# Recognition of a helical surface on a nucleotidyltransferase domain protein

A phenylalanine projects from a helix of the target, with leucines to one side of it and charged and polar side chains to the other. It belongs to a polymerase beta nucleotidyltransferase domain-containing protein from unclassified Deltaproteobacteria, paired here with a 64-residue minibinder.

Target sequence: MDAMKDRFISPETRRSIADMARKRGLSLVVLFGSVAANAARPDSDIDIAVKFGDGDSGLPRILEVQEEISGLFQGREVDLSVLDRADPLFMKKIAEQCEFLYAEPGEAAAFLLTAFRRYQDHRKYLDMEREFAADYVKRIAS

Starting binder sequence: QLEELIEKLFEAAEEAEDEEELIEVIQAFLDEYDEADYDDDDSDMMFASIHSIVSEFYARNDSR

Co-folded model of the target and the binder:
């Protein structure tokens, strides 16, 4: 109970977010950025990432979600990101410090696993490119 | 050491009573794993461990 008073998102807002997520077919709603890190100023933007349960992130659905979620945070701007199309570095940034405002069963764990797996695969790729570039420089310099 | 970190993960995950607690355990584990900068060979063990605790959690919470 008392710990909820230190949270940025009220219980009423959390319920409204869950209702919106069910209505709009979202499987995840994730708070990240400065608000999730407890580093937000009173006028900071609210960074929200969403995932569509059926994987269809067409523009009309995104715009509907943007409009509805912005109404839930009146007085603050909401920057909406879509997890369905996020690149590996962005997914990792979100996963490092986030709060799940809504998640269907299993979706939060799946998101964390996916974000870190894609990042580790991306690191392996970057390491191979660095090694390849170093070998290329040695070959040219010799 | 990754082995010790994984032991902590399993111990904490056993005590999780709901999915929210399990996710907090996973997030804490991943934060520590990421800071320690383990090598690429360790990542397979890390993912297998998380998959194992998630599977075990849902198996013990299956009310059917």
């Amino acid at each position: 109970m008392d710990a909820m008073k230190d949270r940025f998102i009220s219980p009423e807002t959390r319920r409204s977010i869950a209702d919106m997520a069910r209505k709009r077919g979202l499987s995840l709603v994730v708070l990240f950025g400065s608000v999730a890190a407890n580093a937000a100023r009173p006028d900071s933007d609210i960074d929200i990432a969403v995932k569509f349960g059926d994987g269809d992130s067409g523009l009309p659905r995104i715009l509907e979600v943007q409009e509805e979620i912005s109404g839930l945070f009146q007085g603050r701007e909401v920057d909406l990101s879509v997890l369905d199309r996020a690149d590996p570095l962005f997914m990792k940034k979100i996963a490092e410090q986030c709060e799940f405002l809504y998640a269907e069963p299993g979706e939060a764990a799946a998101f964390l696993l996916t974000a870190f797996r894609r990042y580790q695969d991306h690191r392996k790729y970057l390491d191979m490119e660095r090694e390849f570039a170093a070998d290329y420089v040695k070959r040219i310099a010799s | 050491q990754l082995e010790e970190l994984i032991e902590k993960l399993f111990e904490a995950a056993e005590e999780a009573e709901d999915e929210e607690e399990l996710i907090e355990v996973i997030q804490a584990f991943l934060d520590e794993y990421d800071e320690a900068d383990y090598d690429d060979d360790d990542s397979d063990m890390m993912f297998a461990s998380i998959h194992s605790i998630v599977s075990e959690f849902y198996a013990r919470n299956d009310s059917r």

All structures are computed, and each effect on binding is a prediction from the modelled interface rather than a measurement.

At the start, the binder's second and third helices lie across the site. Binder Leu30, Asp34 and Phe47 meet that phenylalanine, target Phe116, while binder Glu19 and Tyr58 reach a target loop at Gly106. Each variant is made from the template, the best design so far, and compared with it.

## p.Ile23Asn

With p.Ile23Asn in the second helix, predicted binding is far weaker. Binder Ile23 rests against a nonpolar patch formed by target Phe100, Ala108 and Ala109. Asparagine is similar in size, but its amide probably gives up water there without finding good hydrogen-bond partners. The variant cannot be placed reliably on the target, so its contacts are unknown.

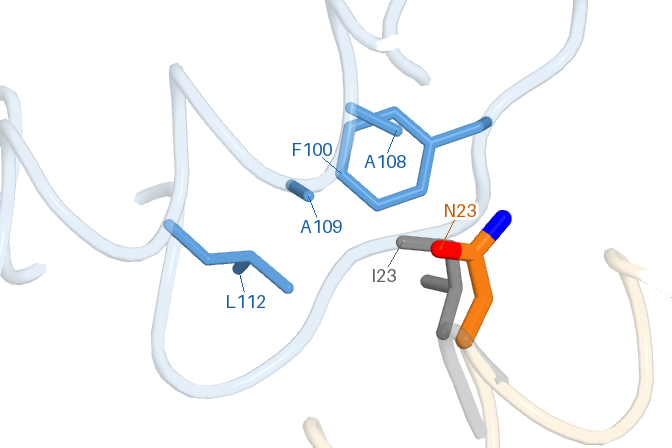
The p.Ile23Asn variant is laid onto the template's pose near target Phe100, Ala108 and Ala109, with the old side chain gray, the new one orange and target residues blue. Throughout, dashed lines are the polar contacts of just the one model drawn; only those that persist from model to model count as bonds in the text.

## p.Glu19Tyr

The mutation p.Glu19Tyr, also in the second helix, is predicted to weaken binding greatly. Binder Glu19 hydrogen-bonds to the backbone of target Gly106, and a bulky ring may be unable to reproduce that geometry. No dependable bound structure emerges to confirm this.

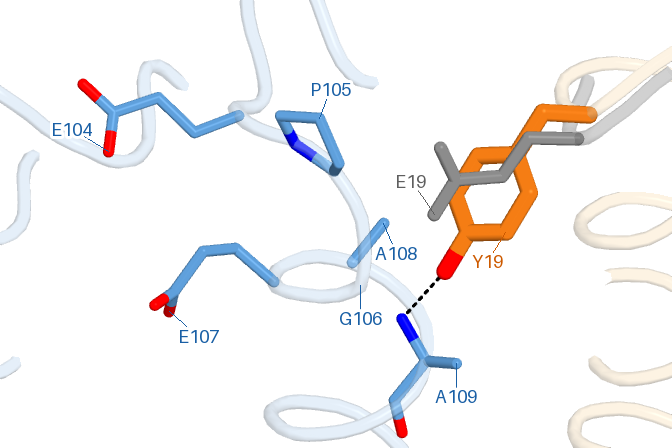
The site of p.Glu19Tyr is shown beside target Pro105, Gly106 and Glu107.

## p.Gln27Glu and p.Leu30Pro

Together, p.Gln27Glu and p.Leu30Pro have a strongly negative predicted effect. Binder Gln27 hydrogen-bonds to the backbone of target Cys98 and touches Leu112, while binder Leu30 leans on target Phe116. Glutamate lacks the amide's hydrogen-bond donor, and proline is likely to distort the second helix. Either could be responsible, and the variant's position on the target is uncertain.

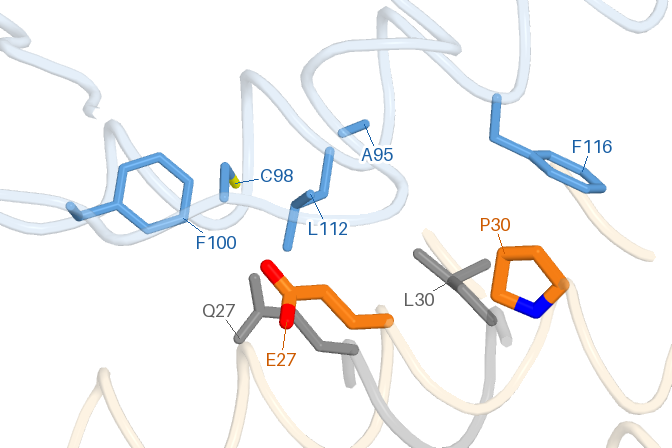
The mutations p.Gln27Glu and p.Leu30Pro appear with target Cys98, Leu112 and Phe116.

## p.Leu30Gln

On its own, p.Leu30Gln is predicted to be highly deleterious. Glutamine suits a helix well, so the likelier cause is the loss of leucine's nonpolar surface against target Phe116. This inference rests on the old contact, since the variant has no trustworthy bound arrangement. The starting design remains the template.

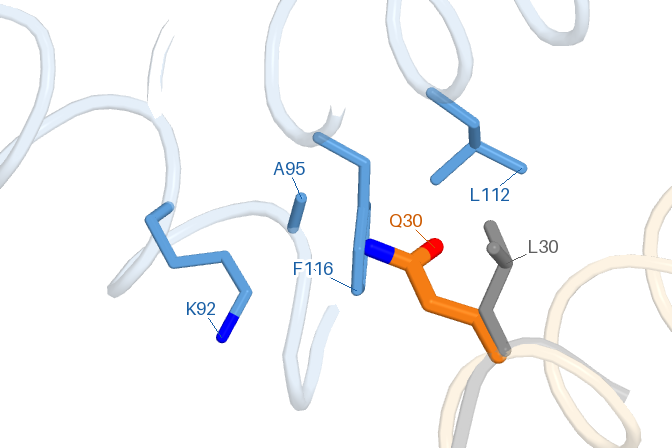
The p.Leu30Gln variant is superimposed on the template's pose near target Ala95, Leu112 and Phe116.

## p.Asp40Tyr

With p.Asp40Tyr, at the start of the third helix, predicted binding is stronger. Binder Asp40 lies against target Lys124, whereas the tyrosine meets target Gln120. Nearby, binder Tyr38 gains a backbone hydrogen bond to target Arg123. The ring plausibly offers the target's long polar side chains a broader surface to rest on. This variant becomes the template.

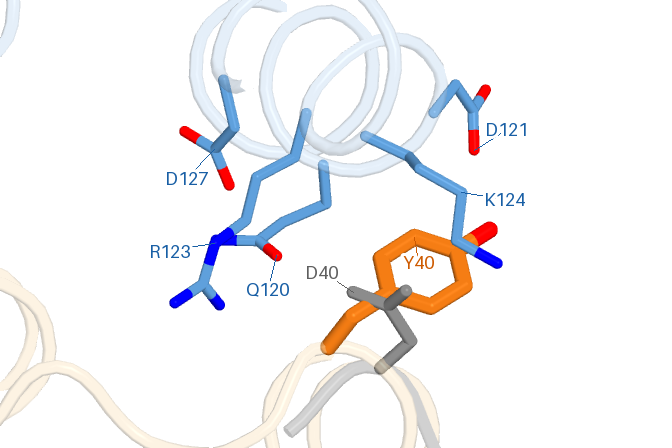
The site of p.Asp40Tyr is shown with target Gln120, Arg123 and Lys124.

## p.Phe47Tyr and p.Ile50Met

The third-helix pair p.Phe47Tyr and p.Ile50Met is predicted to strengthen binding greatly. In the template, binder Phe47 touches target Leu113, Phe116, Arg117 and Gln120, and tyrosine retains all but Gln120. Binder Met50 keeps isoleucine's contact with target Leu113 and extends to Phe116. Binder Tyr33 and Ser43 also come against Phe116 as Asp34 leaves it, and binder Ile23 picks up target Leu112.

The flexible, unbranched methionine may help the binder close around the target's ring, although this variant does not separate the two mutations. Both join Tyr40 in the new template.

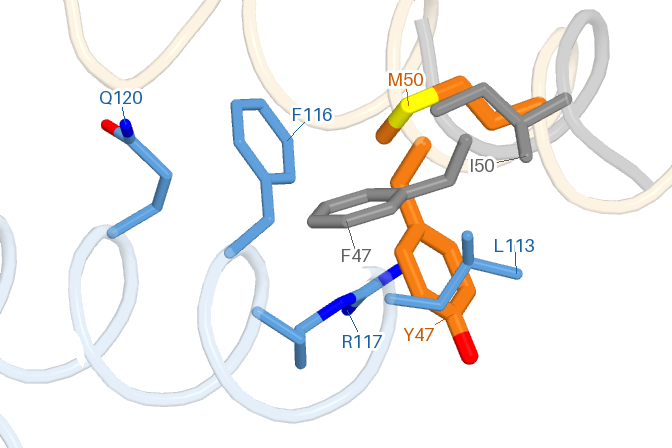
The mutations p.Phe47Tyr and p.Ile50Met are drawn with target Leu113, Phe116, Arg117 and Gln120.

## p.Tyr33Trp and p.Asp39Pro

Combining p.Tyr33Trp and p.Asp39Pro is predicted to be neutral. In the second helix, tryptophan preserves the contact with target Phe116 and adds Gln120. Binder loop position 39 only grazes target Arg123 with either side chain. Binder Tyr40 gains contact with that arginine, but the template's salt bridge from binder Asp44 to target Arg117 disappears. Gains and losses may cancel, and neither mutation is kept.

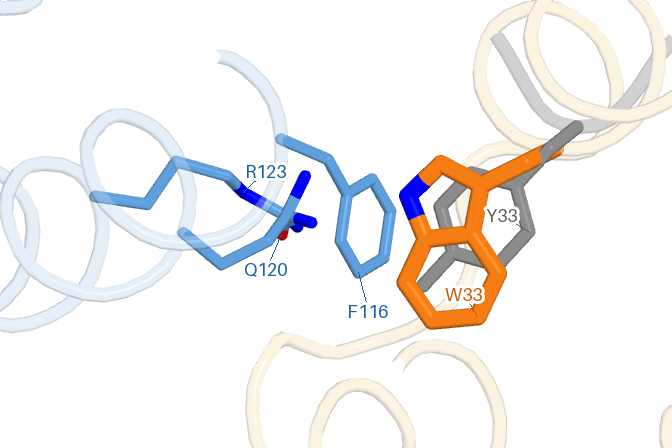
The site of p.Tyr33Trp appears with target Phe116, Gln120 and Arg123.

## p.Tyr40Phe

The predicted effect of p.Tyr40Phe is negative. In the current template, binder Tyr40 lies along target Lys124 and Asp127, and phenylalanine touches these as well as Arg123. Binder Glu35 gains contacts, including a hydrogen bond to target Gln120. However, binder Tyr38 loses its backbone hydrogen bond to target Arg123, and binder Asp34 parts from both its salt-bridge partner, target Lys92, and the like-charged Glu96.

Only a hydroxyl is removed, which suggests that it suits these charged surroundings, even though the template shows no specific hydrogen bond from it to the target. Tyr40 stays.

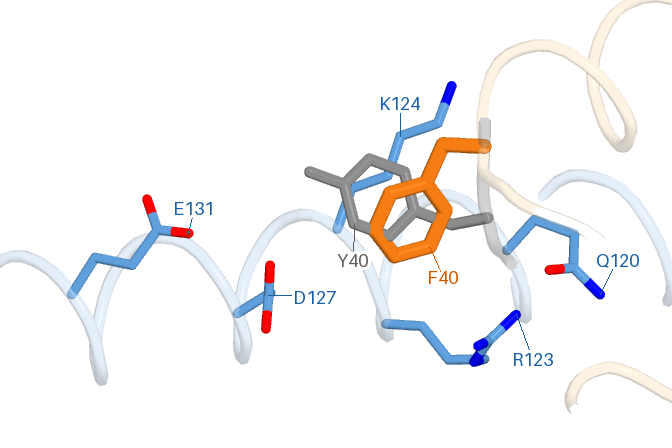
The mutation p.Tyr40Phe is shown among target Arg123, Lys124 and Asp127.

## p.Ile26Leu

Predicted binding is essentially unchanged by p.Ile26Leu in the second helix. Both isomers contact target Leu112, and leucine also reaches Ala109, while binder Asp44 loses its salt bridge to target Arg117. The position seems to accept either branching pattern, and the template keeps isoleucine.

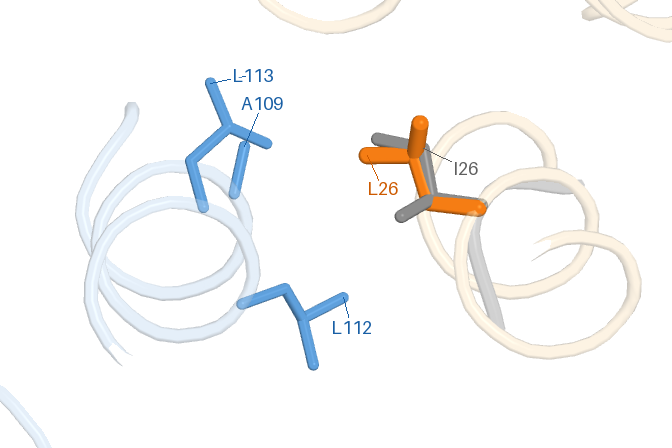
The site of p.Ile26Leu is drawn with target Ala109, Leu112 and Leu113.

## p.His51Gln

In the third helix, p.His51Gln has a neutral predicted effect. Binder His51 rests against target Leu113, which glutamine scarcely reaches. That contact appears to contribute little, perhaps because binder Tyr47, Met50 and Val54 also cover the leucine. The template is unchanged.

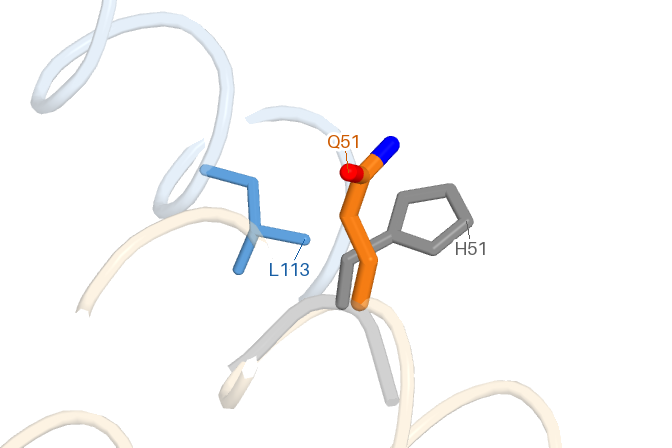
The mutation p.His51Gln is shown beside target Leu113.

## p.Glu19Met and p.Tyr47Trp

When p.Glu19Met accompanies p.Tyr47Trp, predicted binding is much weaker. The variant finds no reliable placement, leaving only the old contacts as a guide. Methionine lacks the carboxylate at the position that bonds to target Gly106, and tryptophan may be too large for tyrosine's place against target Leu113, Phe116 and Arg117. Their shares of the loss are unknown, and neither is kept.

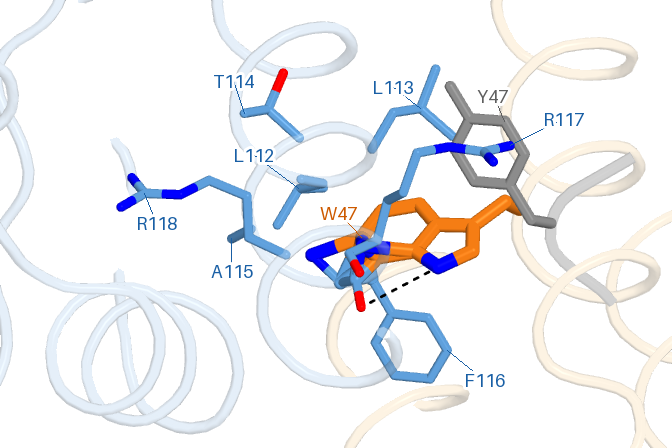
The site of p.Tyr47Trp appears with target Leu113, Phe116 and Arg117.

## p.Asp37Gly

The loop mutation p.Asp37Gly is predicted to be neutral. Binder Asp37 forms a salt bridge with target Arg123 in the starting design, but only brushes it in the current template. Glycine makes no consistent contact, so apparently little is given up. The template retains aspartate.

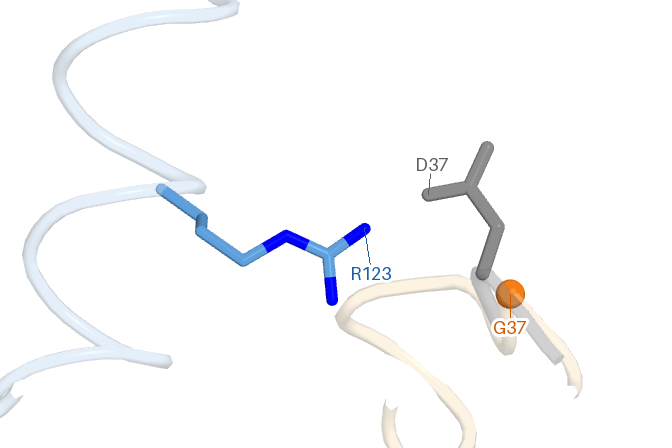
The mutation p.Asp37Gly is drawn with target Arg123.

## p.Gln27Met and p.Asp37Gly

Pairing p.Gln27Met with p.Asp37Gly leaves predicted binding about the same. Binder Gly37 again has no lasting contact. Methionine forfeits the hydrogen bond from binder Gln27 to the backbone of target Cys98 but stays against Leu112. Either that bond is dispensable or nonpolar contact compensates for it. Neither mutation is carried forward.

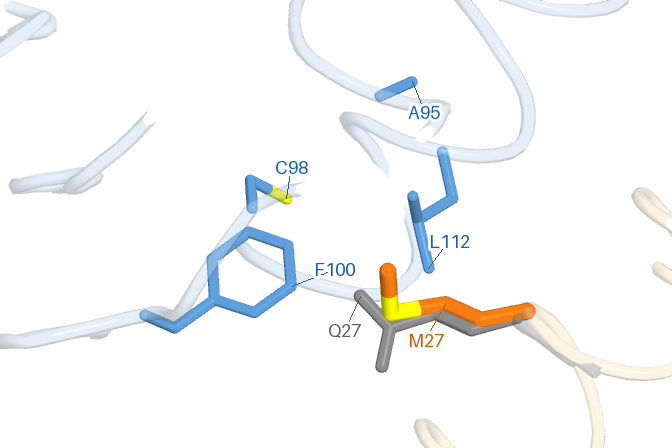
The site of p.Gln27Met is shown with target Cys98, Phe100 and Leu112.

## p.Ile23Asn and p.Gln27Met

The combination of p.Ile23Asn and p.Gln27Met is predicted to be strongly deleterious. Binder Asn23 only skims target Phe100, Ala108, Ala109 and Leu112, where isoleucine fits closely. Met27 loses the bond to target Cys98 and touches Ala95, Leu112 and Phe116. Elsewhere on the binder, Ile26, Leu30 and Tyr40 gain contacts, while Tyr38 and Ser43 lose theirs.

Since Met27 is tolerated in the preceding variant and Asn23 alone is damaging in the starting design, the loss of isoleucine is the probable cause. The template stands.

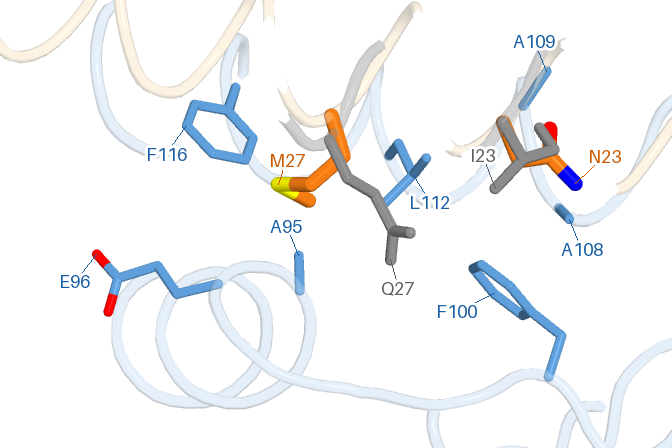
The mutations p.Ile23Asn and p.Gln27Met appear with target Ala95, Phe100, Ala108, Ala109 and Leu112.

## p.Asp39Pro and p.Met46Phe

For p.Asp39Pro with p.Met46Phe, the predicted effect is neutral. Position 46 in the binder's third helix meets target Phe116 with either side chain, and position 39 remains at the fringe of target Arg123. Binder Leu30 gains target Leu112, and binder Tyr40 gains target Gln120 and a hydrogen bond to Asp121, while the salt bridge of binder Asp44 is lost. Added contacts thus need not mean stronger predicted binding, and the pair is not adopted.

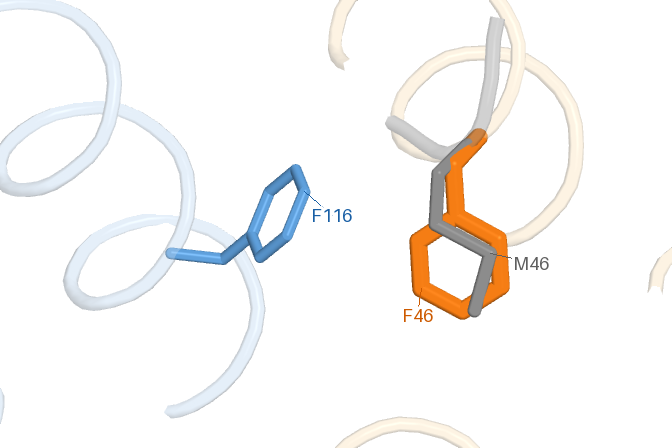
The site of p.Met46Phe is shown beside target Phe116.

## p.Tyr58Thr

Late in the third helix, p.Tyr58Thr is predicted to weaken binding sharply. Binder Tyr58 lies against target Gly106 and hydrogen-bonds to its backbone, which glycine leaves open to close approach. Threonine also has a hydroxyl but is presumably too short, and it holds no stable contact. A new contact between binder Glu19 and target Pro105 does not make up the loss, so Tyr58 stays.

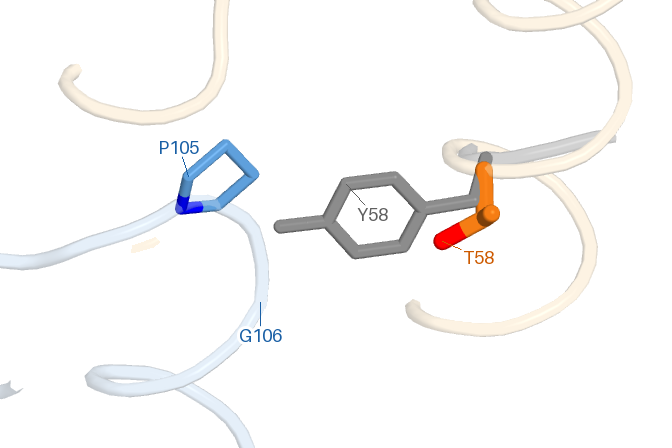
The mutation p.Tyr58Thr is drawn with target Pro105 and Gly106.

## p.Asp34Gln and p.Tyr40Phe

With p.Asp34Gln and p.Tyr40Phe, predicted binding is weaker. Glutamine in the second helix removes a possible repulsion from target Glu96, but also the salt bridge to Lys92. Binder Phe40 keeps target Lys124 and loses Asp127. The hydrogen bond of binder Gln27 and the salt bridge of binder Asp44 also disappear. The outcome resembles that of p.Tyr40Phe alone, so Gln34 offers no evident rescue, and neither mutation is kept.

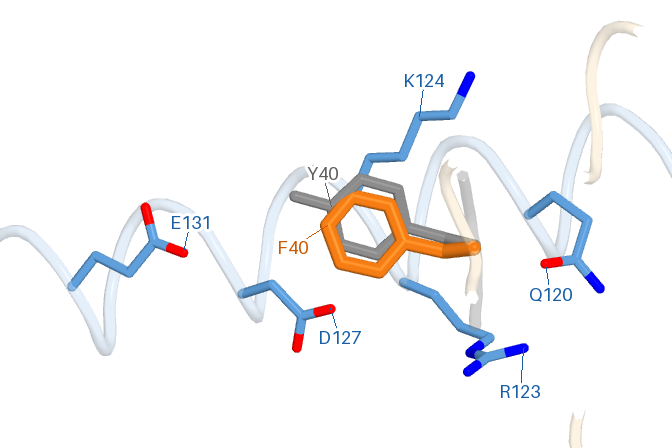
The site of p.Tyr40Phe appears with target Gln120, Lys124 and Asp127.

## p.Glu19Arg and p.Tyr47Phe

Together, p.Glu19Arg and p.Tyr47Phe have a strongly negative predicted effect. Binder Arg19 loses the hydrogen bond to target Gly106 and makes only glancing contact with Ala103, Glu104 and Pro105. Binder Phe47 preserves tyrosine's contacts with target Leu113, Phe116 and Arg117. This points toward the longer, oppositely charged residue at position 19, though a role for the missing hydroxyl cannot be excluded. The template is retained.

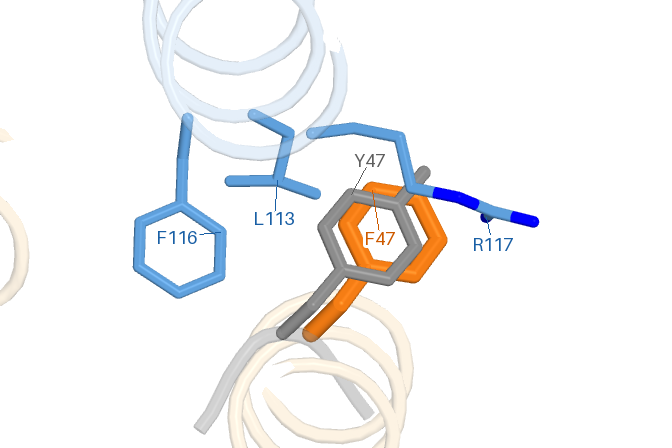
The mutation p.Tyr47Phe is shown with target Leu113, Phe116 and Arg117.

## What the target asks of a binder

The best design overall carries p.Asp40Tyr, p.Phe47Tyr and p.Ile50Met. Its predicted binding is far stronger than that of the starting design, and its interface is modelled with confidence.

Final binder sequence: QLEELIEKLFEAAEEAEDEEELIEVIQAFLDEYDEADYDYDDSDMMYASMHSIVSEFYARNDSR

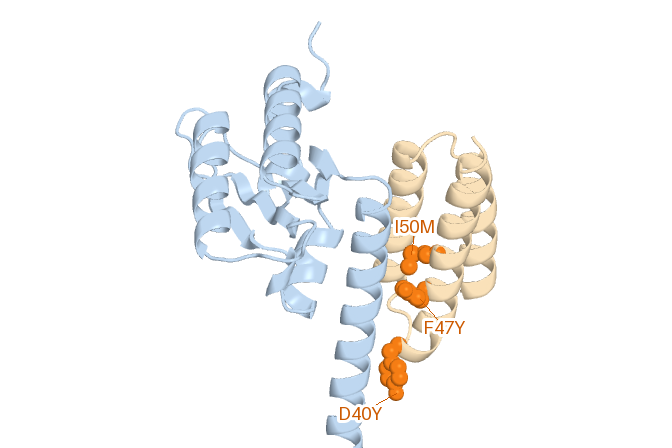
The whole final complex is shown with the target pale blue, the binder pale orange and the side chains that differ from the start as orange spheres.

The predictions favor a largely nonpolar cover over target Leu112, Leu113 and Phe116. On the binder, this means leucine at 30, the pairing of Tyr47 with Met50, and isoleucine at 23 to extend the cover to target Phe100. At one end of the site, they favor binder Glu19 and Tyr58, both able to hydrogen-bond to the backbone of target Gly106. At the charged end, near target Lys124 and Asp127, they prefer tyrosine at binder position 40 to either aspartate or phenylalanine.

Binder positions 26, 33, 37, 39, 46 and 51 tolerate the replacements tried, as 27 tolerates methionine, all without predicted gain. The predictions argue against polar amides at 23 or 30, a short side chain at 58, and replacing glutamate at 19. Glu27, Pro30 and Trp47 also warrant caution, although each appears only alongside another suspect mutation.